A leucine near the end of a target helix lies at the center of this binding site, with an alanine and a short loop just beyond it. The target is a bacterial Ner winged helix-turn-helix DNA-binding domain-containing protein, and its partner is a 90-residue minibinder.

Target sequence: MKVDLQNHERLKCRLRLAGSSMAGVARALGISQSSVTVVSQGYRRSHRVQSEIAGQLGTTPQELFPDRYDVEEEPANQHD

Starting binder: SRLRRAASRVAANPEVKRLLISYRSFLSAAAGGEPTEEQRREAKRLRSEIQSAAKRLVREDPRLAALERFMRRASLSAVIGLLAQALAAQ

The predicted pose of the binder on its target:
């Protein structure tokens, strides 16, 4: 899990340009703004929240949060 | 769903697709901080162009009625989000 507060600030700016906000994402989902914020900052992962942010920015959650959708091809500590 | 299929048809239209890609690229270039007035105007222009192109298509094609109804009740941001997701699924 990776916290990225600089990326969170960039997402806020992009949402404002898109005519929305973190609050607008929260309203669209019917959840609290703090629930959206912790996902945007990277403290939590939620495909539902990540998809809504990406949709309002005209893109996909995989493009916007690539590190959260990486398929690990061979984990370094694969155990038997 | 009829809404999902209508969105897919509109997002596949070459003019709408070009505009959606331009809008995505424009937003992704934002560096952070407060948007400038020029950026706000350009974002508004791109949203308006997407809306106009989508309205022309839905007005003329009864297969798109579910999308037309959605556009009447939803914010422009929600409409563009739906179209962008439909484009990405193609």
């Amino acid at each position: 899990m990776k916290v990225d507060l600089q990326n969170h600030e960039r997402l806020k700016c992009r949402l404002r340009l898109a005519g929305s906000s973190m609050a607008g994402v929260a309203r669209a989902l019917g959840i609290s703004q703090s629930s959206v914020t912790v996902v945007s900052q990277g403290y939590r992962r939620s495909h539902r929240v990540q998809s809504e942010i990406a949709g309002q920015l005209g893109t996909t959650p995989q493009e916007l949060f690539p590190d959260r959708y990486d398929v690990e091809e061979e984990p370094a500590n694969q155990h038997d | 769903s009829r809404l999902r299929r209508a969105a897919s048809r509109v997002a596949a239209n070459p003019e709408v697709k070009r505009l959606l890609i331009s809008y995505r690229s424009f937003l992704s270039a934002a560096a952070g901080g407060e948007p400038t007035e020029e950026q706000r105007r350009e974002a508004k222009r791109l949203r308006s162009e997407i809306q106009s192109a989508a309205k022309r298509l839905v007005r003329e094609d009864p297969r798109l009625a579910a999308l037309e109804r959605f556009m009447r009740r939803a914010s422009l941001s929600a409409v563009i989000g739906l179209l962008a997701q439909a484009l990405a699924a193609q």

That leucine is target L17, followed by A18 and G19. A second target patch runs from G55 to T59. We take the candidates in turn, each made from and compared with the best design so far. All structures and effects on binding are computed estimates, untested by experiment.

## Glycine at 28

Per the model, S to G at position 28 probably leaves recognition of the target intact. Binder S28, in helix 2, hydrogen bonds to target R14 through its backbone, whereas glycine only grazes R14. The bond appears dispensable, but with nothing gained, serine stays.

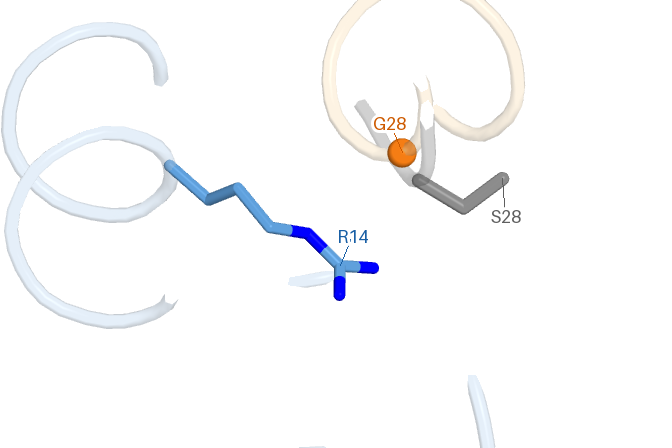
S to G at position 28 beside target R14, with the old side chain gray, the new one orange and target residues blue. Only one of the repeated predictions is pictured each time, with dashes for its possible hydrogen bonds; the text follows the consensus of the predictions, so the two can differ.

## Glutamate at 13

The thing to know about N to E at position 13 is that it is predicted to leave the interaction alone. Neither residue makes a lasting target contact from this binder loop, so the new charge presumably has nothing to act on. We keep asparagine.

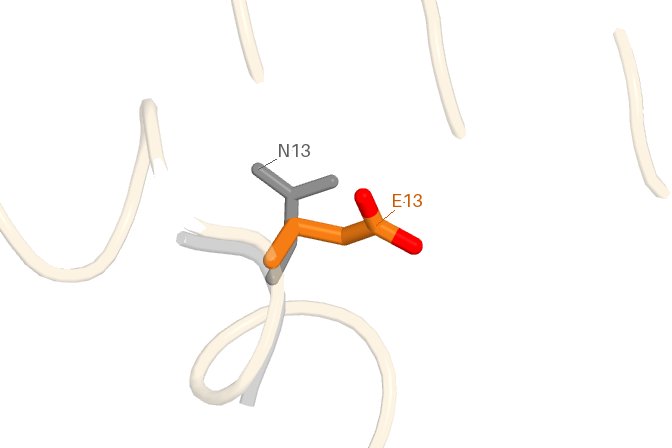
N to E at position 13, with no target residue near enough to draw.

## Methionine at 24

In silico, R to M at position 24 gives affinity on par with the best design so far. Binder R24, in helix 2, rests against target G58 and T59, while methionine only brushes L57 and G58. Neighboring contacts shift without apparent net cost, suggesting that the positive charge is not essential. Arginine stays.

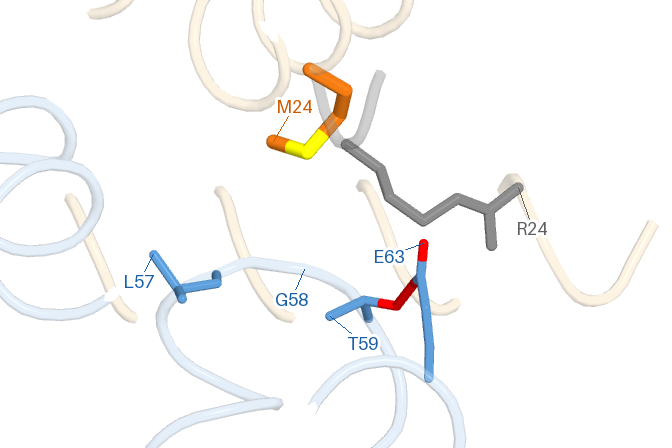
R to M at position 24, with target L57, G58, T59 and E63.

## Glutamate at 27

L to E at position 27 versus the best design so far: much weaker predicted binding. Binder L27 reaches from helix 2 to target L17, A18 and L57, bridging both patches. With glutamate, no reliable bound arrangement emerges, probably because burying a charge among nonpolar side chains is costly. We keep leucine.

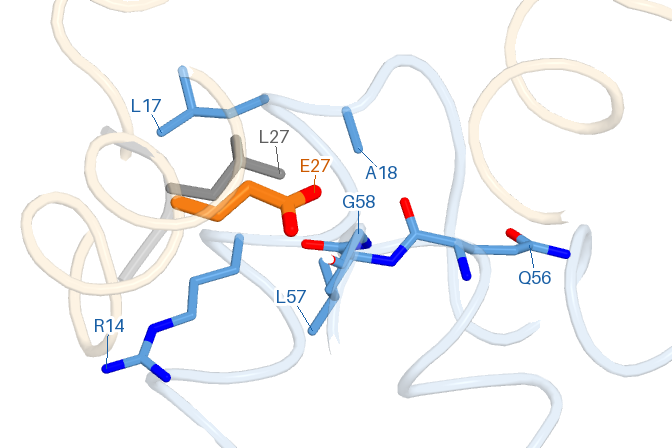
L to E at position 27, overlaid on the earlier pose, near target L17, A18 and L57.

## Tyrosine at 24

If Y replaces R at position 24, the target is expected to find this binder a looser partner. Tyrosine lies against target L57 and G58 instead of G58 and T59. Meanwhile binder L27 loses target L57, binder A84 loses G58, and binder R47 loses its hydrogen bond to A18. Methionine shares two of these losses harmlessly, so the rigid ring may be the difficulty. Arginine stays.

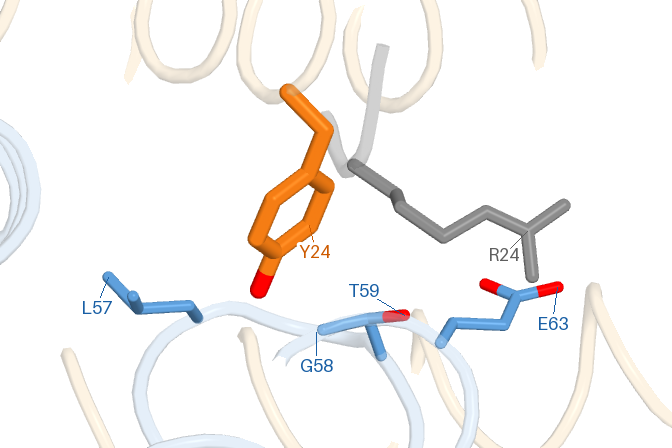
R to Y at position 24, with target L57, G58, T59 and E63.

## Leucine at 35

P to L at position 35, modeled against the target: a large loss in affinity. Binder P35 sits in a loop against target C13, R16 and L17, and the leucine variant cannot be placed with confidence. Both residues are nonpolar, so proline's compact ring and restricted backbone probably matter. Proline is retained.

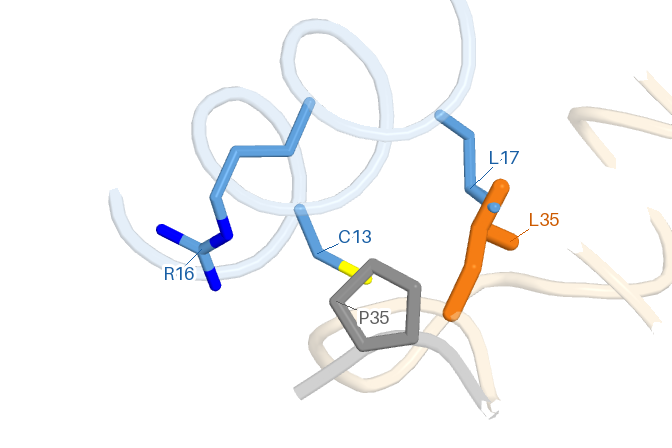
P to L at position 35, overlaid on the earlier pose, with target C13, R16 and L17.

## Glutamate at 47

Per the model, R to E at position 47 probably impairs recognition of the target. From helix 3, binder R47 hydrogen bonds to the backbone of target L17 and A18, which glutamate hardly reaches. A helix end exposes carbonyl oxygens, which should suit a positive donor better than a negative acceptor. We keep arginine.

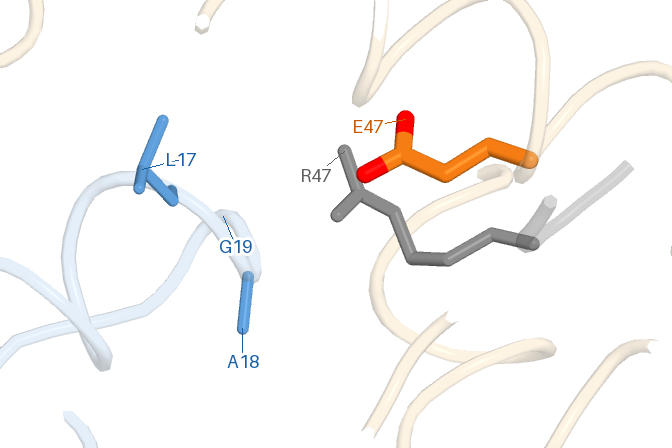
R to E at position 47, with target L17, A18 and G19.

## Phenylalanine at 84

The thing to know about A to F at position 84 is that it greatly strengthens the predicted interaction. Binder A84, in helix 5, meets only target G58, whereas the ring covers Q56, L57 and G58, plausibly using the backbone that glycine leaves exposed. Among other shifts, binder Y23 and Q39 gain contacts with target L17. This candidate becomes the best design so far.

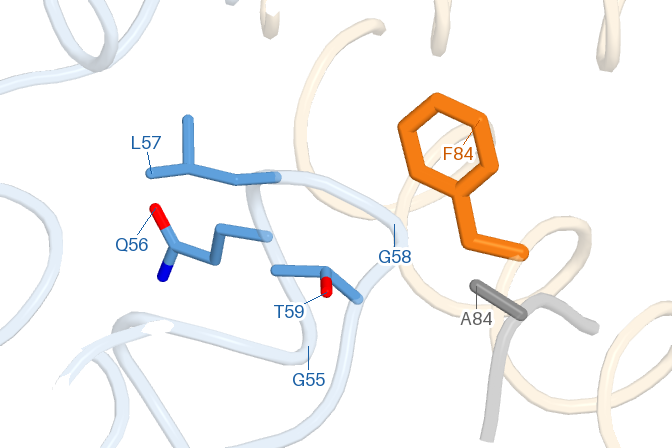
A to F at position 84, with target G55 through T59.

## Arginine at 28

In silico, S to R at position 28 roughly matches the affinity of the best design so far. In that design, the backbone of binder S28 bonds to target R10; arginine instead forms a salt bridge with target E63. The bridge may only repay the cost of stripping water from its charges. Serine stays.

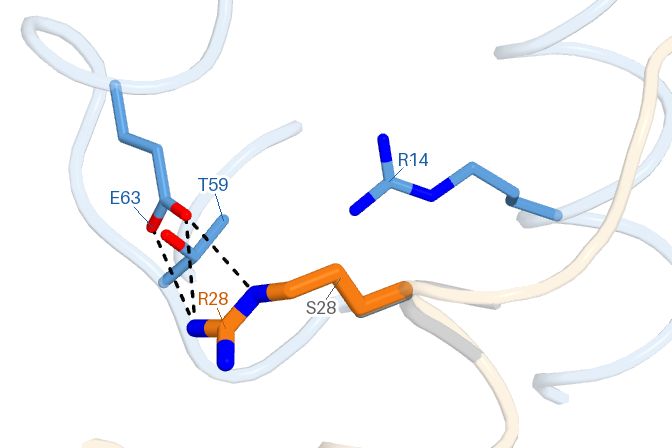
S to R at position 28, with target R14, T59 and E63.

## Serine at 84

F to S at position 84 versus the best design so far: far weaker computed binding. Serine keeps target G58 but gives up Q56 and L57, and binder Y23 loses its bond to target L17. Like alanine, serine is probably too small to cover this patch. We keep phenylalanine.

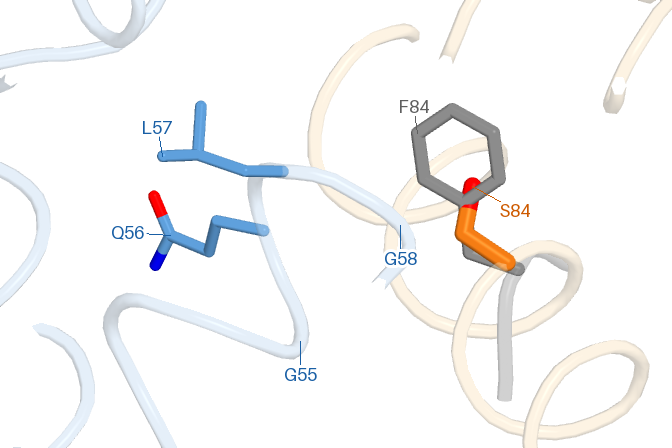
F to S at position 84, with target G55 through G58.

## Methionine at 30

If A to M at position 30 is engineered in, the target is predicted to find the binder a much looser partner. This helix 2 position keeps its backbone bond to target R10 and adds packing against R14 and L17, while binder F84 loses target Q56. These contacts do not readily explain so large a decline. Alanine stays.

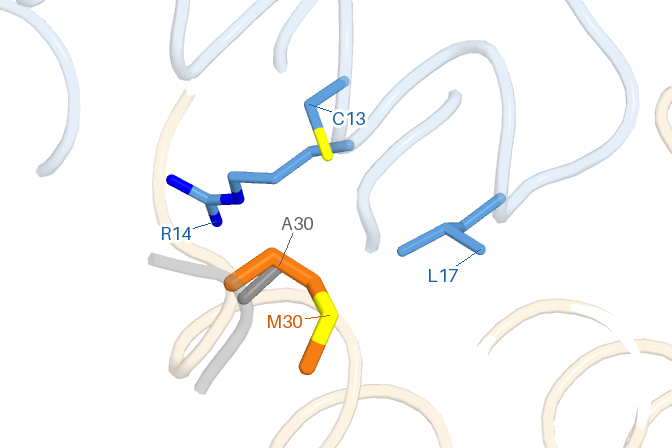
A to M at position 30, with target C13, R14 and L17.

## Tyrosine at 77

S to Y at position 77, modeled against the target: a steep loss in affinity. Binder S77, in helix 5, sits against target G19. Tyrosine only skims A18 and G19, and binder F84 loses target Q56. There may be too little room for a ring beside this target loop. Serine is retained.

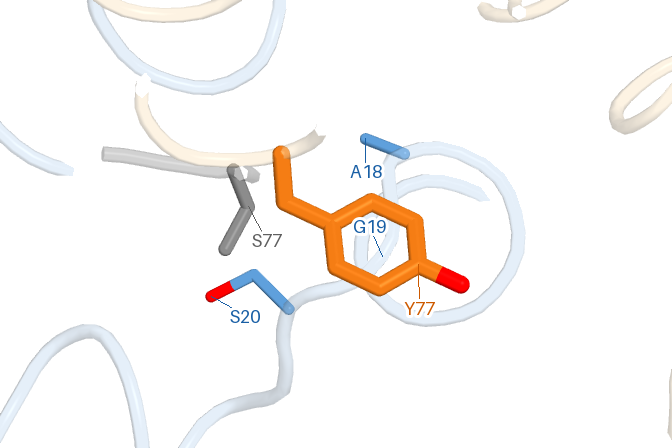
S to Y at position 77, with target A18, G19 and S20.

## Proline at 24

Per the model, R to P at position 24 probably impairs recognition severely. Arginine contacts target G58, while the proline variant finds no convincing placement. Since methionine is tolerated here, the likely cause is the backbone: proline lacks the amide hydrogen that binder helix 2 needs. We keep arginine.

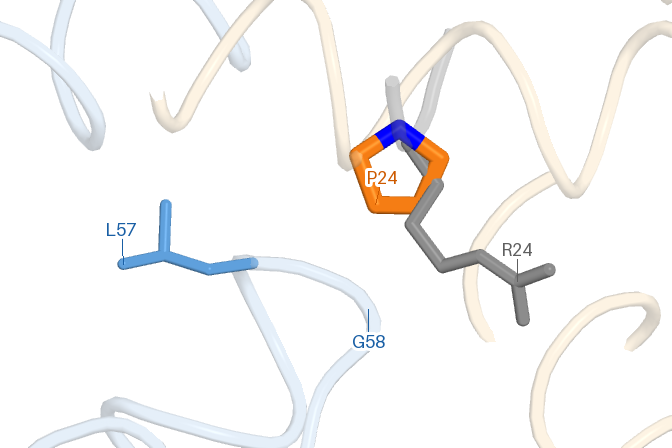
R to P at position 24, with target L57 and G58.

## Leucine at 39

The thing to know about Q to L at position 39 is that it sharply weakens the predicted interaction. Binder Q39, in helix 3, leans on target L17. Leucine scarcely touches it, although binder A30 gains contact with target R14. The branched side chain may fit poorly, but the contacts leave the size of the loss unexplained. Glutamine stays.

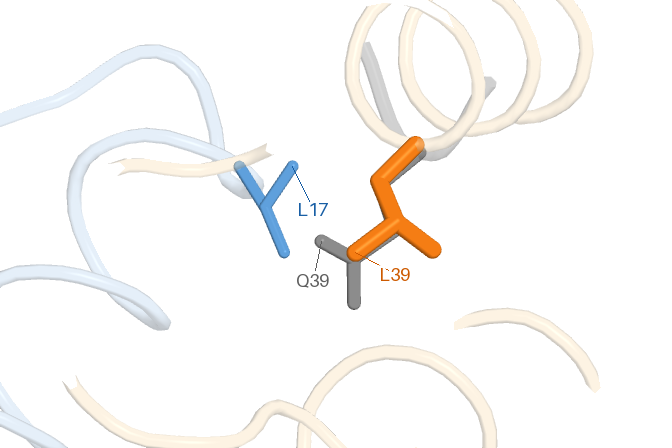
Q to L at position 39, with target L17.

## Valine at 26

In silico, F to V at position 26 improves affinity greatly over the best design so far. Binder F26, in helix 2, presses on target L17, which valine barely reaches. Binder A31 now meets target R14, and binder S77 bonds to the backbone of target A18. However, binder Y23 and Q39 lose their L17 contacts, and binder L27 loses a backbone bond to R14. Removing bulk may let the helices settle better, though the contacts alone do not establish why. Valine is carried forward.

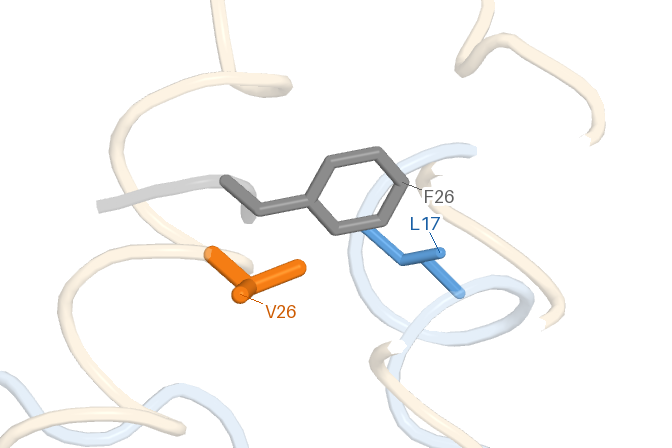
F to V at position 26, with target L17.

## Phenylalanine at 27

L to F at position 27 versus the best design so far: much weaker in the model. Leucine fits among target L17, A18 and L57, whereas phenylalanine yields no dependable complex. Together with the glutamate result, this suggests that the spot selects for shape as well as nonpolar character. Leucine stays.

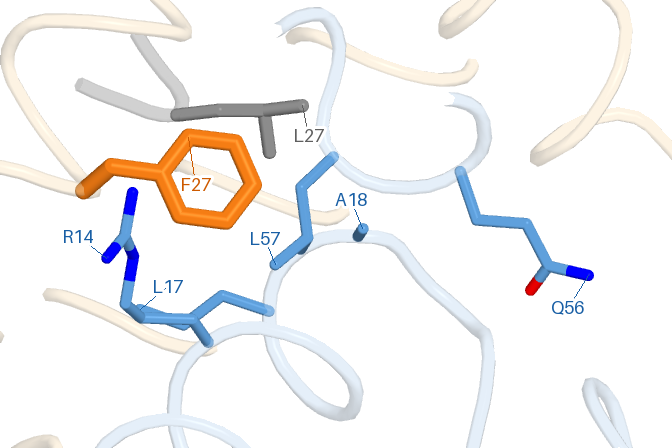
L to F at position 27, with target R14, L17, A18, Q56 and L57.

## What the target wants

The best design overall carries A to F at position 84 and F to V at position 26, and is predicted to bind far better than the start.

Final binder: SRLRRAASRVAANPEVKRLLISYRSVLSAAAGGEPTEEQRREAKRLRSEIQSAAKRLVREDPRLAALERFMRRASLSAVIGLLFQALAAQ

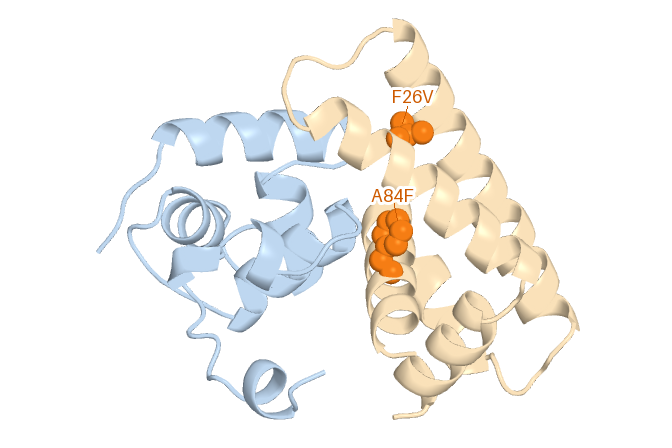
The final complex, with the target pale blue, the binder pale orange and the side chains that differ from the start as orange spheres.

The predictions favor a closely fitted, mostly nonpolar surface around target L17, supplied by binder L27, P35 and A43, with R40 alongside. At the end of that target helix, they favor hydrogen bond donors: binder R47, Y23 and S77 engage the backbone from target L17 to G19. Over target G58, a broad aromatic side chain at binder position 84 does far better than a small one.

Elsewhere on the binder, the predictions prefer modest bulk, with valine at 26, alanine at 30 and serine at 77, and they favor glutamine over leucine at 39. Positions 13 and 28 tolerate the substitutions tried, and 24 accepts flexible arginine or methionine. They argue against negative charge at 27 or 47, aromatic rings at 24, 26, 27 or 77, proline at 24, and exchanging the loop proline at 35 for leucine.